# A minibinder against tetratricopeptide repeat protein 12

Target, tetratricopeptide repeat protein 12 from Thoracicalcarea: MNDKEEFDSFLTKVDQVSALIEALRSPDSATVEQASRQADLITRGRLAEGAVDEAAGSVVTAENRNCVNPRPAVDPATVQQEDFKRQMEADAAERAEKKKKAKMLSDTWKEKAIASFRAGKYDDALEKYTNAITELKDSCLLYTSRAQTLLKLKRAREAMQDLDLALRLDETSLRAWIHKGKAHIQLGQHADAVESFQQAIKLHPDQRKVIQVYIDDLERSRVRNAFQPLE

Starting binder: SDDEADAGLTREERLRRAWLNYRSGDGIFAAPSPSEFLRLLSSAFDRALAAGDRERALEWLTLAFVFGRIDARELIEFLREI

Backbone model:
Amino acid sequence: MNDKEEFDSFLTKVDQVSALIEALRSPDSATVEQASRQADLITRGRLAEGAVDEAAGSVVTAENRNCVNPRPAVDPATVQQEDFKRQMEADAAERAEKKKKAKMLSDTWKEKAIASFRAGKYDDALEKYTNAITELKDSCLLYTSRAQTLLKLKRAREAMQDLDLALRLDETSLRAWIHKGKAHIQLGQHADAVESFQQAIKLHPDQRKVIQVYIDDLERSRVRNAFQPLE
Amino acid sequence: SDDEADAGLTREERLRRAWLNYRSGDGIFAAPSPSEFLRLLSSAFDRALAAGDRERALEWLTLAFVFGRIDARELIEFLREI
């Protein structure tokens, strides 16, 4: 699911809760009671399924597809031909199952990493994101998430390495460009930070005003520091 | 501050900023401590009410509930102040 689809899903949830809040403010007690029950159901469902999460971004290159070798024509042994087909189908099924297992293991590590990150346990989250990447090495989302964690740990140069990998996997990732800008800020590279935010704006012009806030915050911080007294 | 950052933004733009910050682990909705979050939420909610901006106060509660940072009981308690 891309960033636009994730945000649209988020907006749908916001609209649903806004309507719920309007119902909770109704003068009609039956409406309030129904809305209260609905709010309770949302809270209990969230406890059973977890908090709102980022949708996983998945990049699958053409080189991930299986290859099928040609067979000789006019083979008198039809049994051998069927055995070859059966072996090729079994090999393809085995590769598909191995990939599915790796994805499941990676998703398990990712969910644990998200929980650790939300708890502020950034060293623990870093280890778990690294385990997720070991299982699935072509995820822009995982590299971006590890970079985000490294930025919380003040390890911006390592974060930049992960963000460069993320952008090679998906050069249009809004999240990766924003975090690249934040990494440049930690490194004191303010011009490069602005350039990263401007690239995010170029790729996502409908979000210009929101992304501009990052640039404006950086400029306000520079002005404050320039006029700040000693210490 | 969120008040400075959100100045001049439309509703959807404010929501997108909150969403991006939450995903990044930034901003009040990403505060790790539940007690620290409730303090920050109460402060933002009270400032919006003091400014006469009931829609902004409701927006804070909406986001807190959507992000799972308050439960239904806490939401209803805040709504009694409106």
């Amino acid at each position: 699911m891309n960033d636009k689809e994730e945000f649209d899903s988020f907006l749908t949830k916001v609209d649903q809760v806004s309507a719920l809040i309007e119902a909770l403010r109704s003068p009609d007690s039956a409406t309030v009671e129904q809305a209260s029950r609905q709010a309770d159901l949302i809270t209990r469902g969230r406890l059973a399924e977890g908090a709102v999460d980022e949708a996983a971004g998945s990049v699958v290159t053409a080189e991930n597809r299986n290859c099928v070798n040609p067979r000789p024509a006019v083979d008198p042994a039809t049994v051998q031909q069927e055995d070859f087909k059966r072996q090729m189908e079994a090999d393809a099924a085995e590769r598909a199952e191995k990939k599915k297992k790796a994805k499941m293991l990676s998703d398990t590590w990712k969910e644990k990493a998200i929980a650790s990150f939300r708890a502020g346990k950034y060293d623990d989250a870093l280890e778990k994101y690294t385990n997720a990447i070991t299982e699935l090495k072509d995820s822009c989302l995982l590299y971006t998430s590890r970079a985000q964690t490294l930025l919380k740990l003040k390890r911006a140069r390592e974060a930049m390495q992960d963000l460069d990998l993320a952008l090679r996997l998906d050069e249009t990732s809004l999240r990766a460009w924003i975090h690249k800008g934040k990494a440049h800020i930690q490194l004191g590279q303010h011009a490069d930070a602005v350039e990263s935010f401007q690239q995010a704006i170029k790729l996502h012009p409908d979000q210009r005003k929101v992304i501009q806030v990052y640039i404006d915050d950086l400029e306000r911080s520079r002005v404050r520091n320039a006029f700040q007294p000693l210490e | 501050s969120d008040d400075e950052a959100d100045a001049g933004l439309t509703r959807e733009e404010r929501l997108r900023r909150a969403w991006l910050n939450y995903r990044s682990g930034d901003g009040i909705f990403a505060a790790p401590s539940p007690s620290e979050f409730l303090r920050l939420l109460s402060s933002a909610f009270d400032r919006a009410l003091a400014a006469g901006d009931r829609e902004r106060a409701l927006e804070w509660l909406t986001l807190a509930f959507v992000f799972g940072r308050i439960d239904a009981r806490e939401l209803i308690e805040f709504l009694r102040e409106i």

The site was largely helical. The binder's second helix ran from the target's hydrophobic F7, F10 and L11 toward a polar region around R175, H179 and Y214. Its fourth and fifth helices covered the target's V14, V17, I21 and L24 and the neighboring stretch from A39 to R46.

All structures and outcomes here were computed, and none was tested experimentally. Each mutant of the binder was compared with the baseline, the best design up to that point.

## The hydrophobic face and its margins

L20I+I76R was predicted to improve binding. Binder L20 had only grazed its surroundings, whereas isoleucine settled against target Y214. At binder position 76, arginine gave up isoleucine's contact with target L24 for a hydrogen bond to S36 and a salt bridge to D40. Either change could have helped, and both entered the baseline.

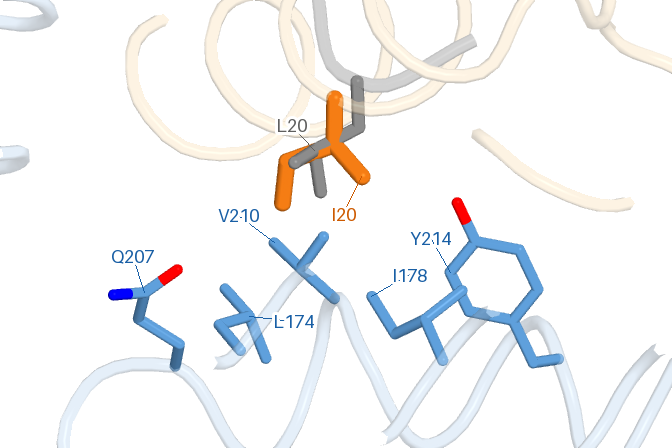
L20I with target L174, I178, Q207, V210 and Y214, with the old side chain gray, the new one orange and target residues blue. Only one of the repeated predictions is pictured each time, with dashes for its possible hydrogen bonds; the text goes by what most predictions agree on, which may be fewer bonds.

L61V+F65L, placed in that baseline, shifted predicted binding unfavorably. Binder position 61 only brushed target I21 either way. Leucine at 65 kept the phenylalanine's contacts with target V17 and I42 but lost A39 and a backbone hydrogen bond to R46, so it may have underfilled the space.

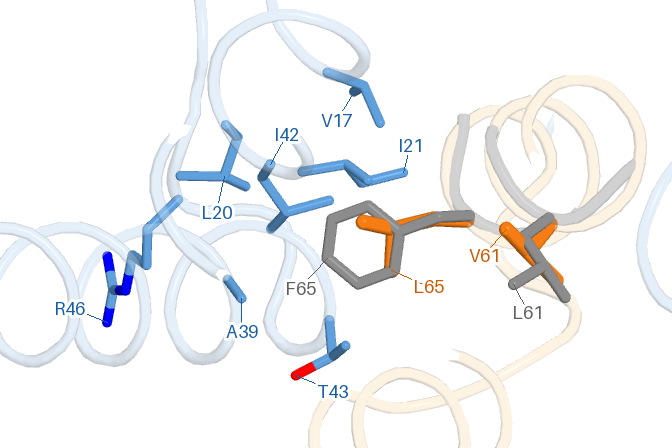
L61V+F65L with target V17, I21, A39, I42, T43 and R46.

D71N was expected to leave binding as it was. The binder's loop aspartate had rested against target T43, and asparagine scarcely reached it. Neither that contact nor the charge appeared important, and D71 stayed.

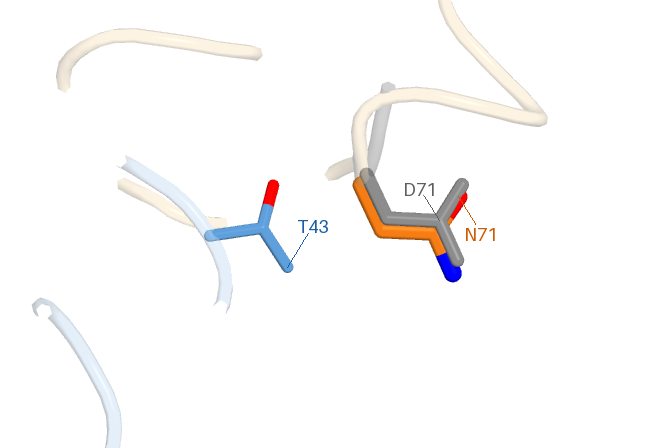
D71N beside target T43.

## The polar region and nearby contacts

With R16K+L79F, binding would probably have been compromised. Lysine retained binder R16's contacts with target F7, Q207 and V210 but lost its hydrogen bond to Q207. Phenylalanine at 79 met the same target residues as leucine: I21, L24 and R25. The missing bond or the added bulk could have been responsible.

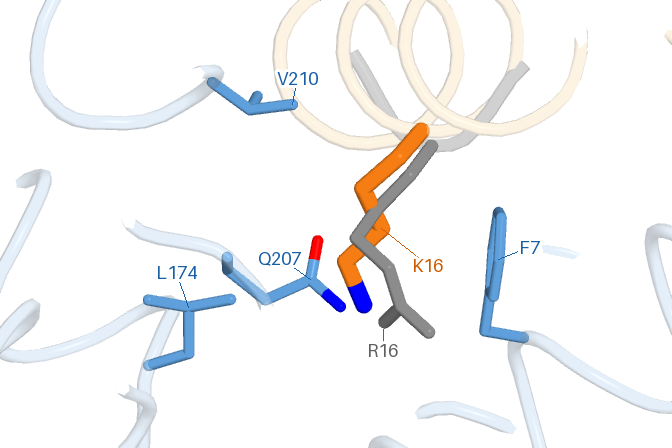
R16K with target F7, L174, Q207 and V210.

R23H+S24D moved predicted binding in a favorable direction. Binder R23 had paired with target D3 but also lay against the like-charged R175. Histidine relieved that apparent repulsion and hydrogen-bonded to target R118. Binder S24 had offered a backbone hydrogen bond to target Q148, whereas aspartate formed salt bridges to R175 and K182 and a hydrogen bond to H179.

A better charge match to this basic patch plausibly outweighed the loss of binder I20's and N21's contacts with target Y214. Both mutations were carried forward.

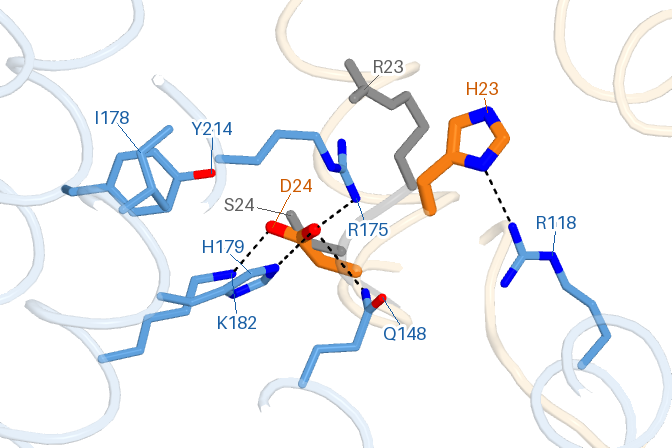
R23H+S24D with target R118, Q148, R175, H179 and K182.

## Along the target's N-terminal helices

F65Y was expected to make little difference. Tyrosine kept the contact with target V17 and added hydrogen bonds to T43 and the A39 backbone, but lost the packing against A39 and I42. Binder A72 also lost its bond to target T43. The trade looked even, and F65 stayed.

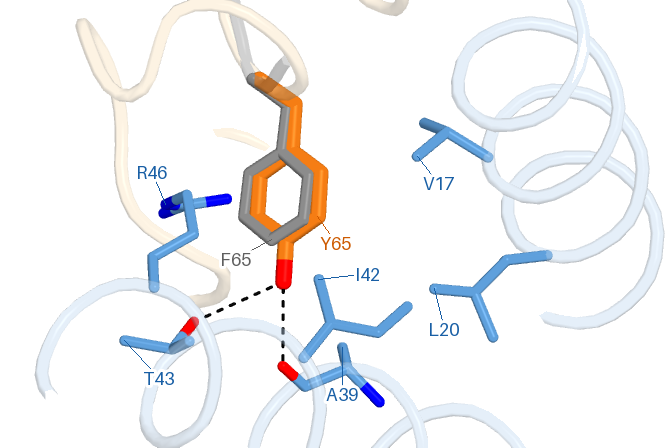
F65Y with target V17, A39, I42, T43 and R46.

L15M+L63I would probably have left binding untouched. Methionine added target F7 to binder L15's contacts with L11 and V14, while isoleucine at 63 lost hold of target F10. The effects may have cancelled or simply been small. Neither mutation was kept.

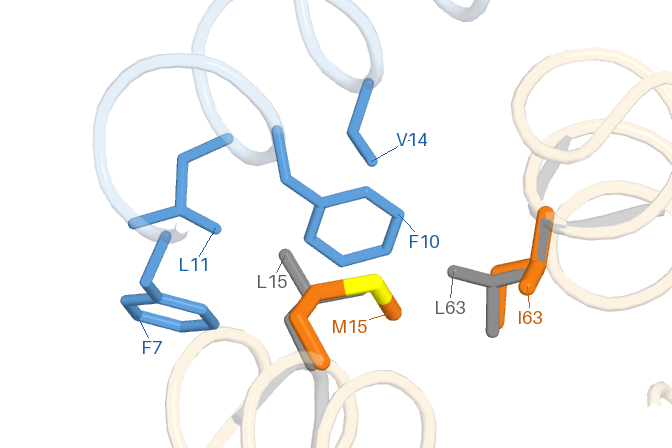
L15M+L63I with target F7, F10, L11 and V14.

Y22W+I82Q left predicted binding where it was and was not adopted. Tryptophan lay against target R118 as tyrosine had, keeping the backbone hydrogen bond but not the side-chain one. The binder's terminal I82 had only skimmed target R25, so glutamine's lack of a lasting contact probably cost little.

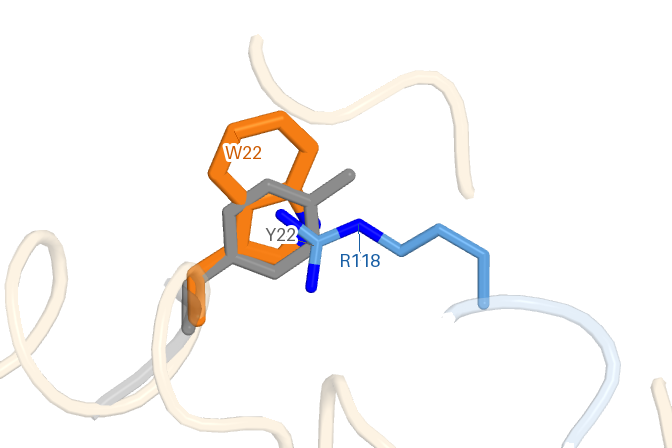
Y22W beside target R118.

R11F+L15M was expected to weaken binding. Phenylalanine replaced binder R11's salt bridge to target D15 with a glancing contact at V14, and methionine again reached target F7. Farther away, binder H23 and D24 lost their bonds to target R118 and R175, respectively. Since L15M had been tolerated alongside L63I, R11F was the likelier cause.

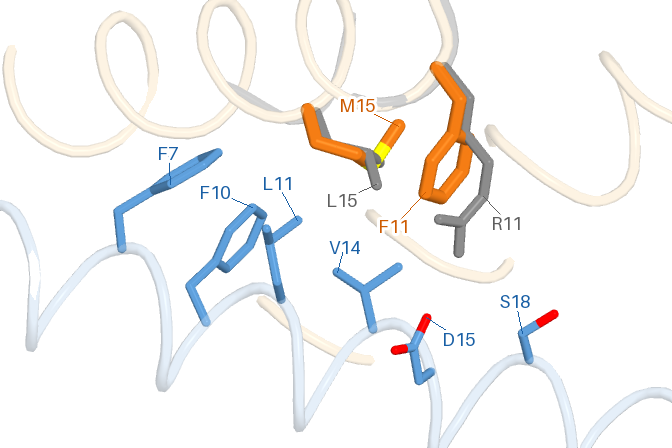
R11F+L15M with target F7, L11, V14 and D15.

Had E4R+T62S been adopted, binding would probably have stayed the same. Arginine turned binder E4's salt bridge with target R220 into a like-charge encounter. Serine exchanged binder T62's packing against target V14, V17 and S18 for a hydrogen bond to S18. These contacts did not readily explain the tolerance.

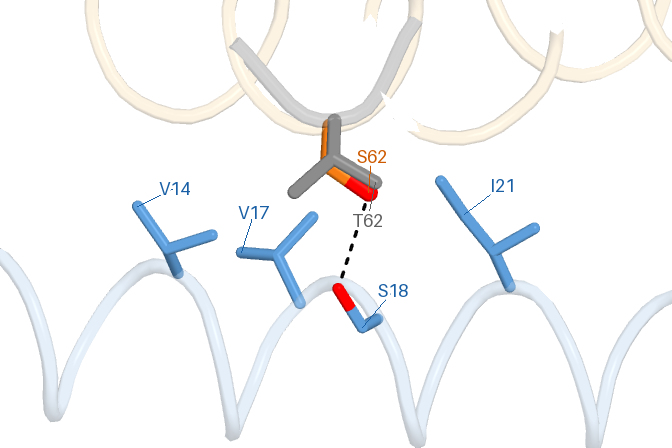
T62S with target V14, V17, S18 and I21.

## Around target I21 and R25

L61I did not appreciably shift predicted binding. Like leucine, isoleucine made only marginal contact with target I21, suggesting that this binder position contributed little. L61 was retained.

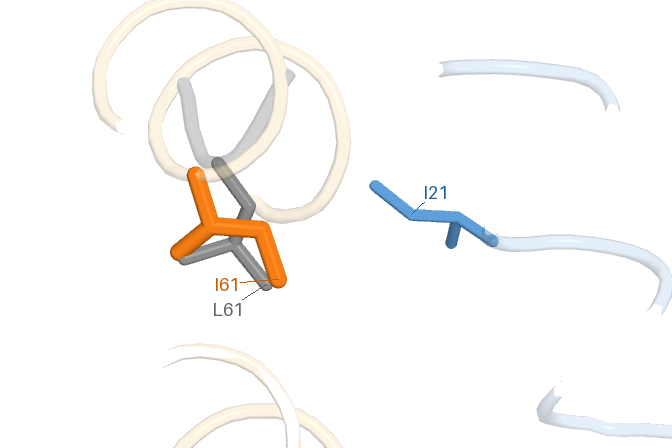
L61I beside target I21.

L58D+F67A was expected to leave binding unchanged. Binder L58 had leaned on target R25. Aspartate formed a salt bridge there and touched I21, but also approached the acidic E22, which may have offset any benefit. Alanine at 67 gave up the ring's contact with target F10. The baseline stood.

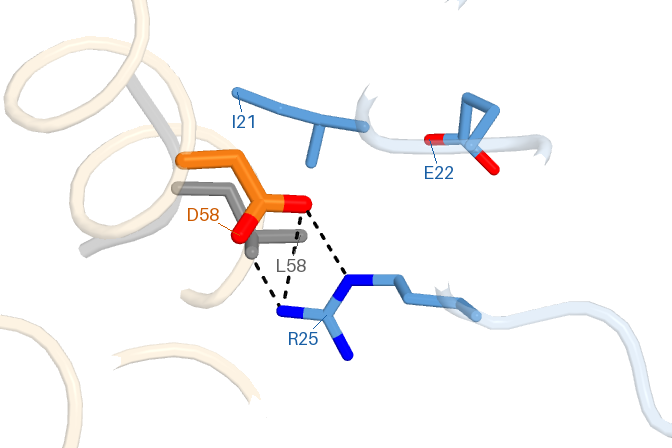
L58D with target I21, E22 and R25.

With L61M+L79A, binding would probably have been much the same. Methionine made fuller contact with target I21 than binder L61 had. Alanine at 79 lost leucine's packing against target I21 and R25, but kept L24 and gained a backbone hydrogen bond to R25. Methionine may have compensated for the smaller residue, and neither was carried forward.

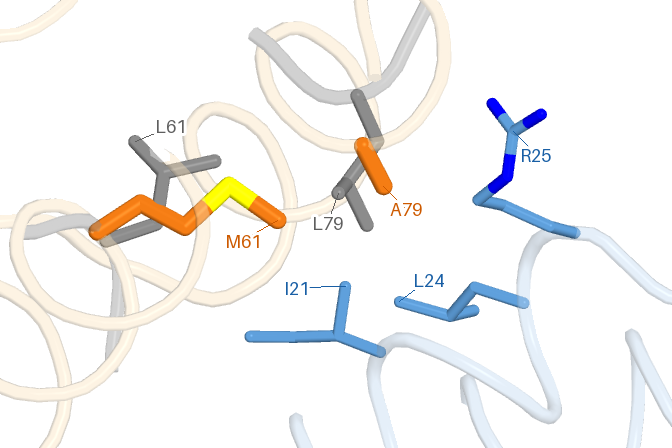
L61M+L79A with target I21, L24 and R25.

## The flanks of the site

G68W shifted predicted binding favorably. The binder's loop glycine had hardly reached target R46, whereas tryptophan spread across T43, R46 and L47. An indole suits such a surface, since it can lie along an arginine while covering adjacent nonpolar groups.

Elsewhere, binder A5 and R17 gained contacts with target V213 and Y214, while binder E12 and E13 lost some of theirs. The gain belonged to this mutation, though perhaps not solely to its local packing, and W68 joined the baseline.

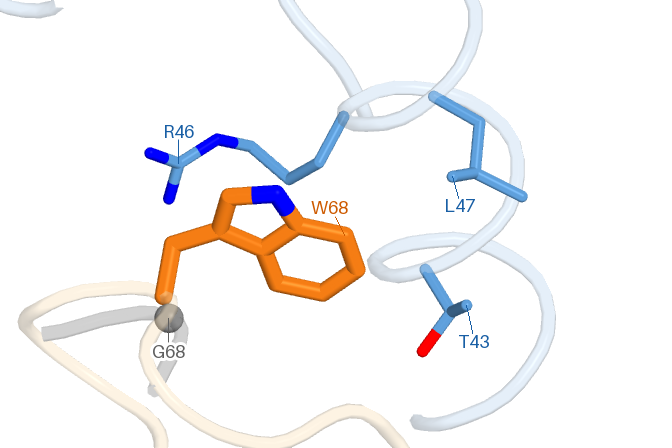
G68W with target T43, R46 and L47.

N21F+R69Q was expected to weaken binding severely. In this baseline binder N21 again hydrogen-bonded to target Y214, and phenylalanine lost that bond while making a backbone one to R118. Glutamine removed binder R69's like-charge approach to target R118, but also its packing there. Binder A5, L9 and E13 lost contacts around target K209 to V213, hinting at a wider displacement that could not be assigned to either mutation.

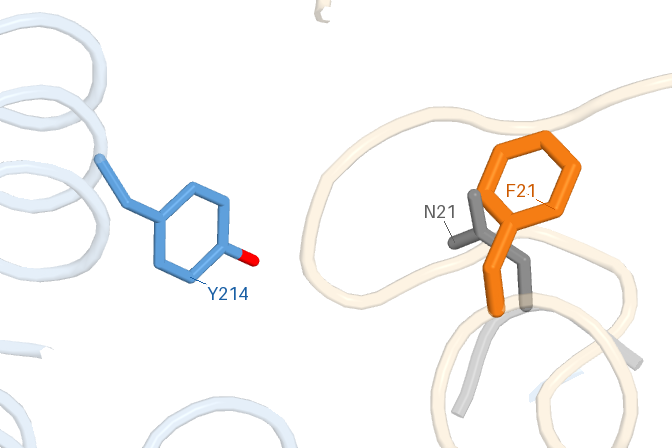
N21F beside target Y214.

With R76Y, binding would probably have been badly compromised. Tyrosine touched target L24, S36 and A39 and hydrogen-bonded to D40 and the S36 backbone, but could not replace arginine's salt bridge to D40. Binder W68 also lost contact with target T43. Charge pairing therefore seemed more valuable here than extra packing, consistent with the earlier gain from the mutant containing I76R.

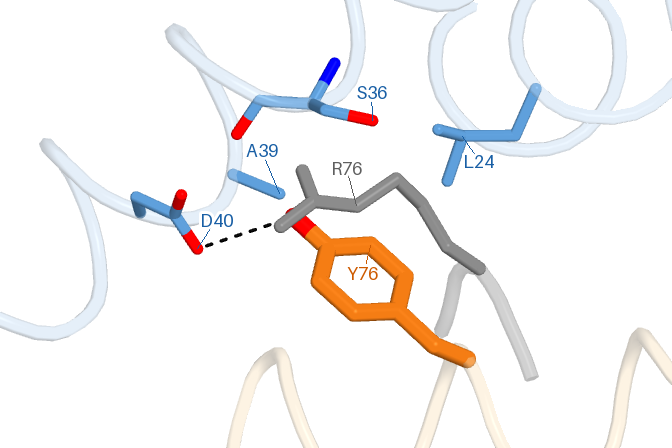
R76Y with target L24, S36, A39 and D40.

## What the target wants

The best design carried L20I+R23H+S24D+G68W+I76R. It was predicted to bind far better than the starting binder, with a confidently modelled interface.

Final binder: SDDEADAGLTREERLRRAWINYHDGDGIFAAPSPSEFLRLLSSAFDRALAAGDRERALEWLTLAFVFWRIDARELREFLREI

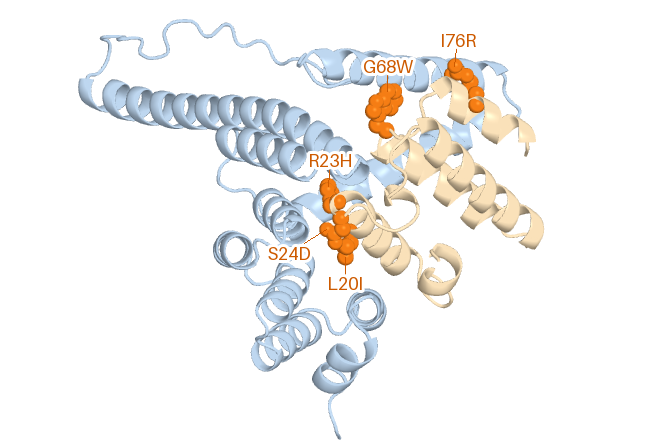
The final complex, with the target pale blue, the binder pale orange and side chains that differ from the start as orange spheres.

The predictions favored a hydrophobic center with well-matched polar edges. Binder L15, W19, F65, V66 and L75 covered the target's nonpolar face from F7 to L24, although W19, V66 and L75 were never varied. Position 65 appeared to prefer an aromatic ring. The clearest single-position evidence supported tryptophan at binder 68, over target T43, R46 and L47, and arginine at binder 76, opposite target D40.

Evidence from paired mutations favored histidine at binder 23 with aspartate at 24, near target R175 and H179, and was compatible with isoleucine at 20 beside target Y214. It also argued for keeping binder R11, R16, N21 and R69, without establishing each one's share. Binder positions 4, 22, 58, 61, 62, 63, 67, 71 and 82 looked more permissive.

The predictions disfavored trading salt bridges or hydrogen bonds for aromatic bulk at binder 11, 21 and especially 76, and a positive charge beside target R175 at binder 23 also looked worth avoiding. Added contacts alone were no assurance of better predicted binding.